# Nanobody replacements against a Bifidobacteriaceae beta-N-acetylhexosaminidase

Target beta-N-acetylhexosaminidase (possibly a single domain): MSTNQLRQSASVWGSQLAAAGINVDLAPVLGTVVANRAANAPIGALYRDFGLDAAGNAAQGTAFVQGMADAGVQSAIKHYPGLGAVTGNTDFTADGILDTTTTLDGTEIKAFDTTIDQADPAMVMMALATYQAIDPNDPAVFSSIIIDGHLRGDLGYDGVVISDSMSAAAVSAYDTTQLGVKLVEAGGDLVCIGDTNYVVPILDGLSTRAASDPAFANKVTQSAIRVMTLKIKMGLA

Starting nanobody (VHH): QLQLVESGGGLVQAGGSMRLSCAASRNIIDYKVGWHRQAPGKQRELVAKIVREAIRYADSVKGRFTISRDNTKNTVYLQMNSLKVEDTAVYYCAARRIFMYPIYWGQGTQVTVSS

Backbone model:
Amino acid sequence: MSTNQLRQSASVWGSQLAAAGINVDLAPVLGTVVANRAANAPIGALYRDFGLDAAGNAAQGTAFVQGMADAGVQSAIKHYPGLGAVTGNTDFTADGILDTTTTLDGTEIKAFDTTIDQADPAMVMMALATYQAIDPNDPAVFSSIIIDGHLRGDLGYDGVVISDSMSAAAVSAYDTTQLGVKLVEAGGDLVCIGDTNYVVPILDGLSTRAASDPAFANKVTQSAIRVMTLKIKMGLA
Amino acid sequence: QLQLVESGGGLVQAGGSMRLSCAASRNIIDYKVGWHRQAPGKQRELVAKIVREAIRYADSVKGRFTISRDNTKNTVYLQMNSLKVEDTAVYYCAARRIFMYPIYWGQGTQVTVSS
């Protein structure tokens, strides 16, 4: 499918989503599978991607984002900085997932960076994997090196940074009250979760920390500005 | 609201240099500013952008093009060195206010690189 054909198709799909009341689609997957596809549980083994190299995934991802936007539906590109070199799936394992090879100047992250530059997506969804060559201490979703340093600082991205599902096994060892705190500290804005029982503990953690830490309270305000700006764009506020 | 005027385009021989200017009608310190180009029969593509201190280039121009900004003159520049025939395009300046969605475009300036 050409990029023009994909943009046209995505506009049709976006119109169908909009008619159903959907304003943001958490797609596309831009990760480039660089390991054995059968062994890449997050993308390759589940056939979640366009199935191309990094340049092809960026071109198709750009066309997809643009097509959805043509129909008034915003997109979240995922899973930054890439799950293509990972053999475990963050949705299905409690041990956490490691990427031992990806660097900030690597081929896979370039696909995301190109798509950000070309399509300016409303959201970027963070991976739950730990990237040893970038930040061995925190998964990408909680890494200030990856979010504030690179995505915000190096790339100048001012859109909404959303987590992958915080109810996923890959992050189940974290204190629920700290999930929102760690995301916001790292430069993120929006918690994605599949279990509403997480809502109250996450909000309690954010409120408690903001009450005692003015610098953190300022980061909450910046996150709120990003989310509110997107809501206004979409006519929701 | 925001007006952008490009200048500096024209005809240049391959291997040559050219500097484009994008003059803004108001202060652009809080804007994301970029240069895009559209070659005949091709889609418009980002060439370079500057967002506060962050600078990004398309792979096809890295090492040859330099974007810079003079906030006292409300002007963004694109210095183009080692020009190639494939750099032939209409070059557009675009700006978007940080945290806002309307994109403002200039009218474009033609750059033609002859062999």

The site spanned several target helices and adjoining loops. Target Asp117, Asp120 and Asp158 formed an acidic patch beside Leu155 and Gly156, while Ile225, Arg226, Thr229 and Lys233 offered a helical surface to the binder's CDR3 loop. Residues are numbered sequentially along each chain, without an antibody numbering scheme. All structures and binding effects here were computed, and none was measured experimentally.

## Ile28Val/Phe99Leu

Binder Ile28, in CDR1, had no stable contact with the target. Phe99, in CDR3, lay against target Asp158, Ile225 and Arg226, with a backbone hydrogen bond to Asp158. This mutant underperformed the starting design in silico. It could not be placed reliably on the target, and neither replacement could be blamed separately.

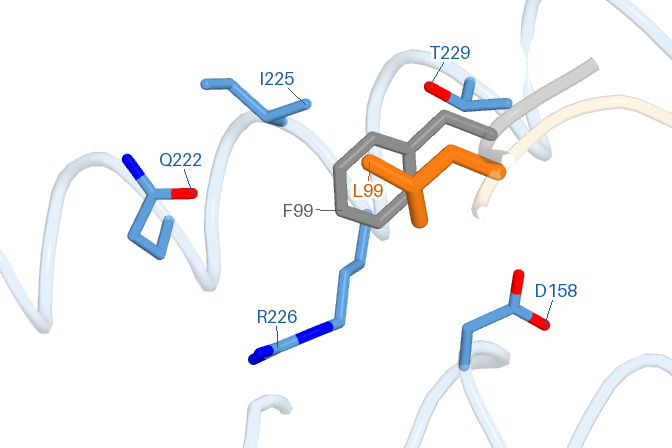
Binder Phe99Leu near target Asp158, Ile225 and Arg226, with the old side chain gray, the new one orange and target residues blue. Only one of the repeated predictions is pictured each time, with dashes for its possible hydrogen bonds; the description keeps to bonds found in a majority of the models.

## Arg56Lys/Arg96Gln/Phe99Val

Binder Arg56, in CDR2, formed a salt bridge with target Asp117 and touched Leu155. In CDR3, Arg96 paired with target Asp120 and Asp158, and binder Phe99 met target Asp158, Ile225 and Arg226. Predicted affinity fell relative to the start. No dependable binding mode emerged. Glutamine lacks arginine's charge and valine fills less space than phenylalanine, so either may have contributed, as may the shorter lysine.

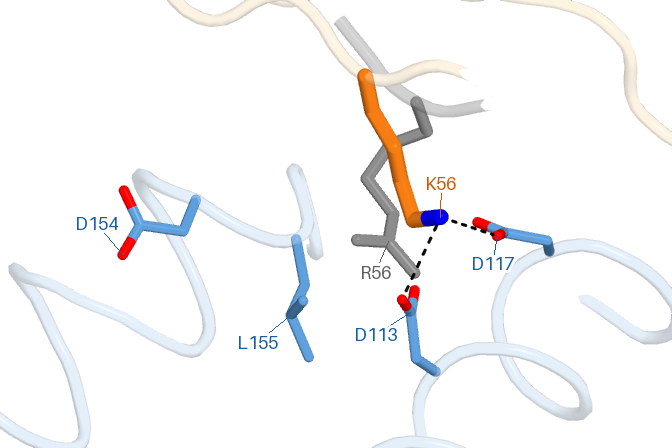
Binder Arg56Lys beside target Asp117 and Leu155.

## Lys32Tyr/Ala54Asn/Arg96Asn

Binder Lys32, in CDR1, shared target Asp120 and Asp158 as salt-bridge partners with binder Arg96. Ala54, in CDR2, only grazed target Gly153 to Gly156. The predicted effect was negative, and the starting design stayed in place. The mutant's position was uncertain, plausibly because neutral side chains now faced the aspartates.

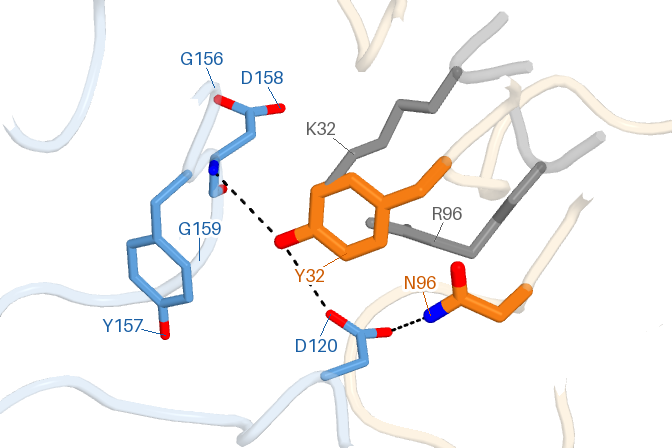
Binder Lys32Tyr/Arg96Asn near target Asp120 and Asp158.

## Arg97Ile

Binder Arg97, in CDR3, made no persistent contact with the target. Replacing it alone was predicted to impair binding relative to the start. No convincing complex was obtained, and the contacts did not explain the loss.

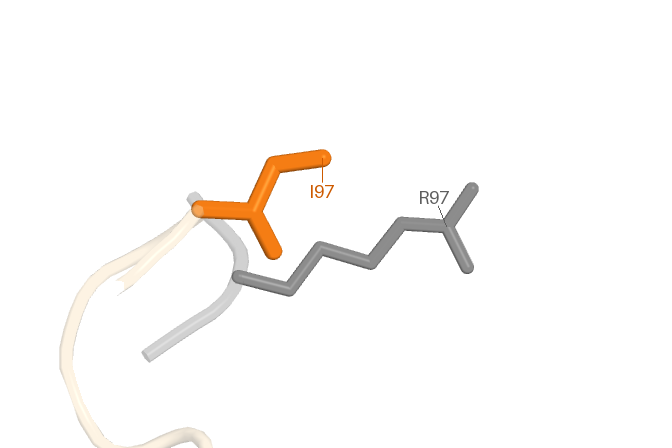
Binder Arg97Ile, with no target residue close enough to draw.

## Arg97Ile/Phe99Leu/Met100Gly

Of these CDR3 residues, only Phe99 consistently touched the target, at Asp158, Ile225 and Arg226. Predicted affinity rose sharply, and this mutant became the best design so far.

Leu99 kept the phenylalanine's packing partners and backbone hydrogen bond. Gly100 brushed target Thr229, Ile97 had no regular partner, and framework Gln43 lost its hydrogen bond to target Asn4. Glycine may have let CDR3 adopt a more suitable shape. However, Met100Gly was never tried alone, so the gain belonged to the combination, even though the other replacements had appeared in poorer mutants.

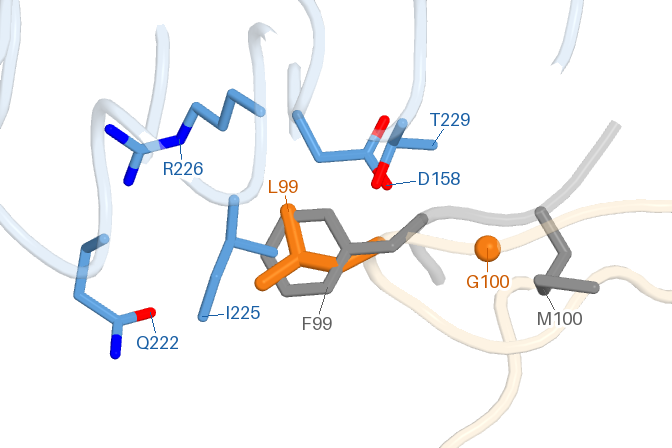
Binder Phe99Leu/Met100Gly near target Asp158, Ile225, Arg226 and Thr229.

## Ile28Val

Binder Ile28, still without a lasting target contact, was shortened by one carbon. The modelled interaction got stronger, and Val28 was carried forward. Valine had no stable contact either, but binder Gln43 regained its hydrogen bond to target Asn4. The effect was probably indirect, perhaps through the packing of CDR1.

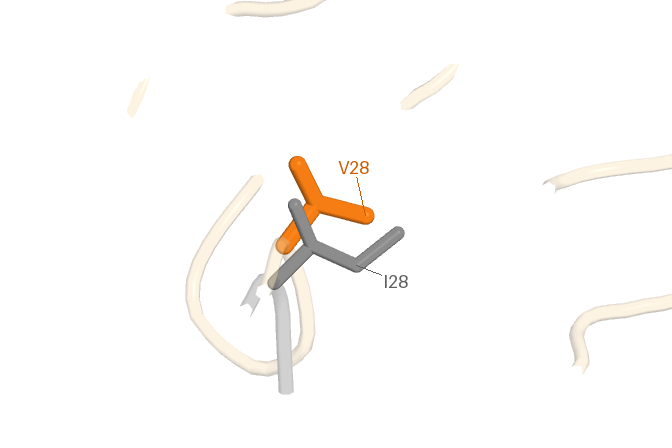
Binder Ile28Val, with no target residue within drawing range.

## Leu99Asn/Gly100Ser/Tyr101Phe

Binder Leu99 rested on target Asp158 and made a backbone hydrogen bond to it. Binder Gly100 and Tyr101 lay by target Thr229 and Lys233, respectively. The mutant greatly underperformed the best design so far in silico. Its placement was unreliable. A polar residue at 99, reduced backbone freedom at 100 and the missing hydroxyl at 101 were all possible causes.

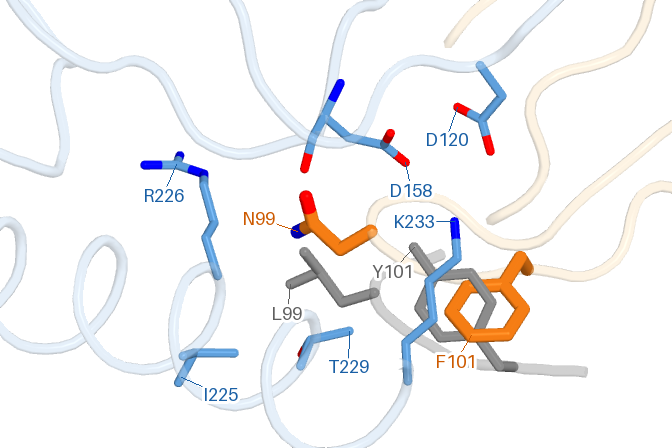
Binder Leu99Asn/Tyr101Phe near target Asp158, Thr229 and Lys233.

## Val51Thr

Binder Val51, in CDR2, sat against target Gly156. The predicted effect of this single replacement was strongly negative, and valine was retained. No trustworthy contacts could be assigned to threonine. It has nearly the same shape as valine but swaps a methyl for a hydroxyl, which may have been buried against the glycine without a hydrogen-bond partner.

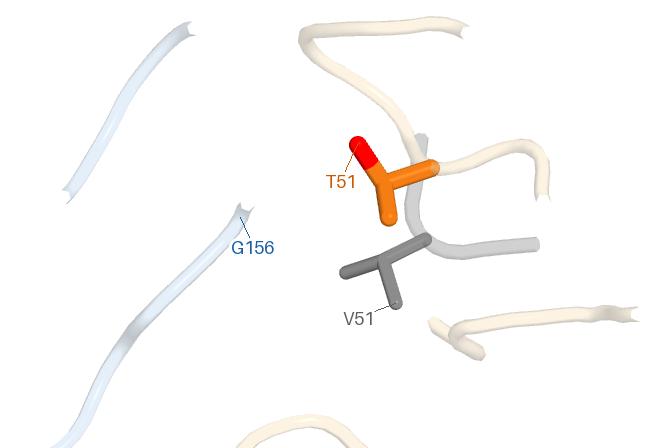
Binder Val51Thr beside target Gly156.

## Lys32Leu/Leu99His/Tyr101Asp

Binder Lys32 paired with target Asp120 and Asp158, while binder Leu99 and Tyr101 touched target Asp158 and Lys233, respectively. Predicted affinity fell far below that of the best design so far. The complex was poorly defined. Removing a positive charge and adding a negative one probably suited the acidic patch badly, although histidine may also have disturbed the packing.

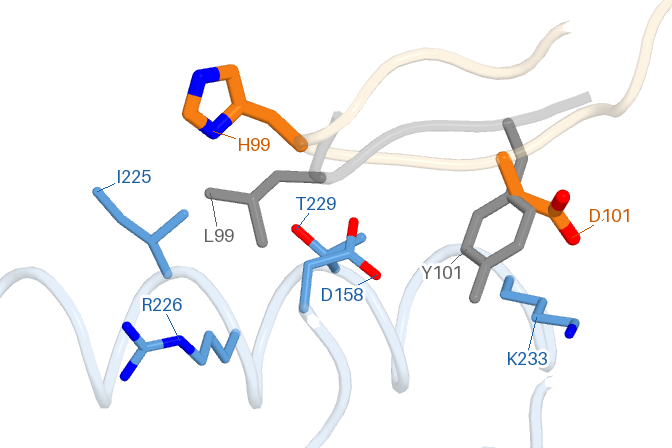
Binder Leu99His/Tyr101Asp, overlaid on the earlier design's pose, near target Asp158, Ile225 and Lys233.

## Arg56Lys/Leu99Phe

Binder Arg56 lay along target Leu155 and Asp117, forming a salt bridge with the latter, and binder Leu99 contacted target Asp158. The modelled interaction became much weaker, so neither replacement was kept. No clear binding geometry remained. Lysine preserves the charge but lacks arginine's reach and flat guanidinium group, and phenylalanine may have been too bulky for the altered CDR3. Their effects could not be separated.

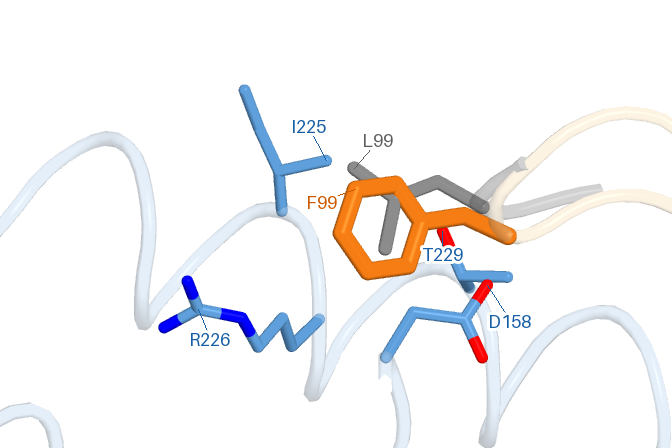
Binder Leu99Phe, superimposed on the earlier design's pose, near target Asp158, Ile225 and Arg226.

## Leu99Gly

Binder Leu99 met target Asp158 through both packing and a backbone hydrogen bond. Removing its side chain was predicted to impair binding severely, and leucine stayed. The mutant had no well-defined position on the target. Glycine can form the same backbone bond, so the leucine side chain probably mattered for filling space or restraining the loop.

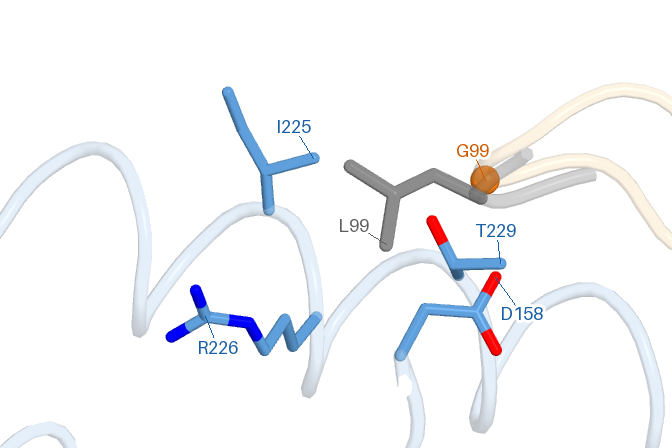
Binder Leu99Gly, laid onto the earlier design's pose, near target Asp158, Ile225 and Arg226.

## Pro102Ile/Ile103Thr

Binder Pro102 and Ile103, at the end of CDR3, had no regular target partners. This mutant outperformed the best design so far in silico and took its place. Neither new residue made a stable contact. Elsewhere, binder Lys32 gained a hydrogen bond to the backbone of target Gly156, and binder Leu99 stopped packing against target Asp158. The pair may have shifted how the loops sat, perhaps by releasing proline's backbone constraint.

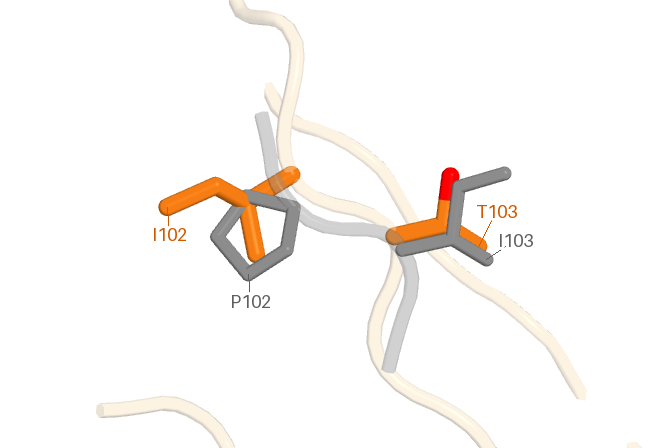
Binder Pro102Ile/Ile103Thr, with no target residue near enough to show.

## Arg96Ser/Tyr101Val

Binder Arg96 formed salt bridges with target Asp120 and Asp158, and binder Tyr101 lay across target Thr229, Ile232 and Lys233. Predicted affinity dropped steeply, and the mutant was discarded. Its contacts could not be resolved. Serine cannot form salt bridges and valine covers less surface than tyrosine, so both parts of the site may have suffered.

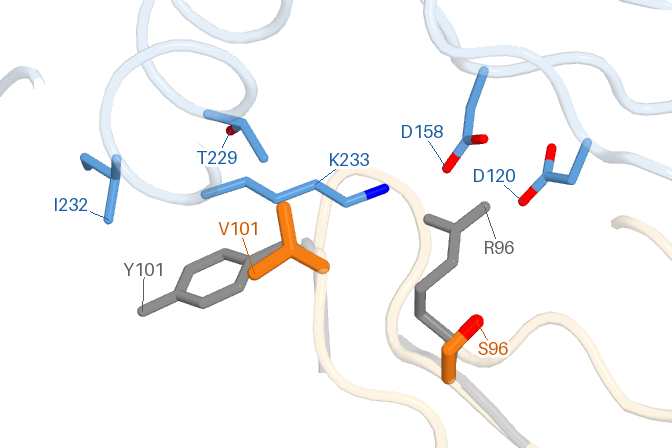
Binder Arg96Ser/Tyr101Val, overlaid on the earlier design's pose, near target Asp120, Asp158, Ile232 and Lys233.

## Lys32Tyr/Val51Asn

Binder Lys32 engaged target Asp120, Asp158 and the backbone of Gly156, the glycine that binder Val51 also touched. Against the best design so far, the predicted effect was strongly negative. No reliable complex was found. Lost charge pairing at 32 and a polar group at 51 were both plausible causes, the latter consistent with Val51Thr.

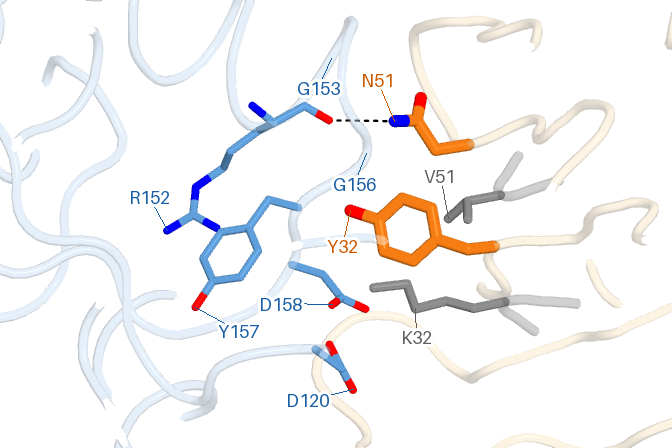
Binder Lys32Tyr/Val51Asn near target Asp120, Gly156 and Asp158.

## Ile28Val/Arg97Ile/Phe99Leu/Met100Gly/Pro102Ile/Ile103Thr

Best design overall: QLQLVESGGGLVQAGGSMRLSCAASRNVIDYKVGWHRQAPGKQRELVAKIVREAIRYADSVKGRFTISRDNTKNTVYLQMNSLKVEDTAVYYCAARIILGYITYWGQGTQVTVSS

This design far outperformed the start in silico, and its interface was modelled with confidence. Of its replaced residues, only Leu99 made sustained contact with the target.

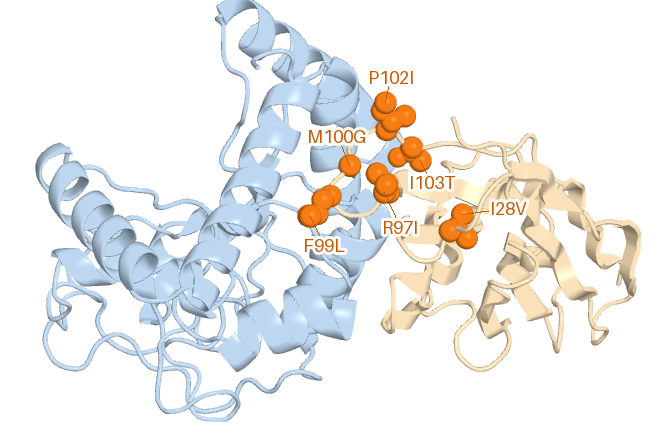
The final complex, with the target pale blue, the binder pale orange and side chains that differ from the start as orange spheres.

## What the predictions favored

The predictions favored positive side chains over the acidic patch: binder Lys32 and Arg96 facing target Asp120 and Asp158, and binder Lys49 and Arg56 facing target Asp117. They also favored a small nonpolar Val51 against target Gly156. In the final CDR3, aliphatic Leu99 lay against target Ile225 and Arg226, with backbone hydrogen bonds to Asp158 and Thr229, while the binder's aromatic Tyr101 covered target Thr229, Ile232 and Lys233.

In the framework, Gln43 hydrogen-bonded to target Asn4 and Arg7, Leu46 met target Asp117 and Gln118, and Asp59 paired with target Lys110. Like Lys49, these binder positions were never varied.

The clearest changes to avoid were a polar threonine at binder position 51 and loss of the side chain at 99, each tested alone. Every mutant altering Lys32, Arg56, Arg96 or Tyr101 also underperformed in silico, though always alongside other replacements. Overall, the predictions favored keeping these charged and packing residues while varying nearby loop positions, where the value of a replacement appeared to depend on its neighbours.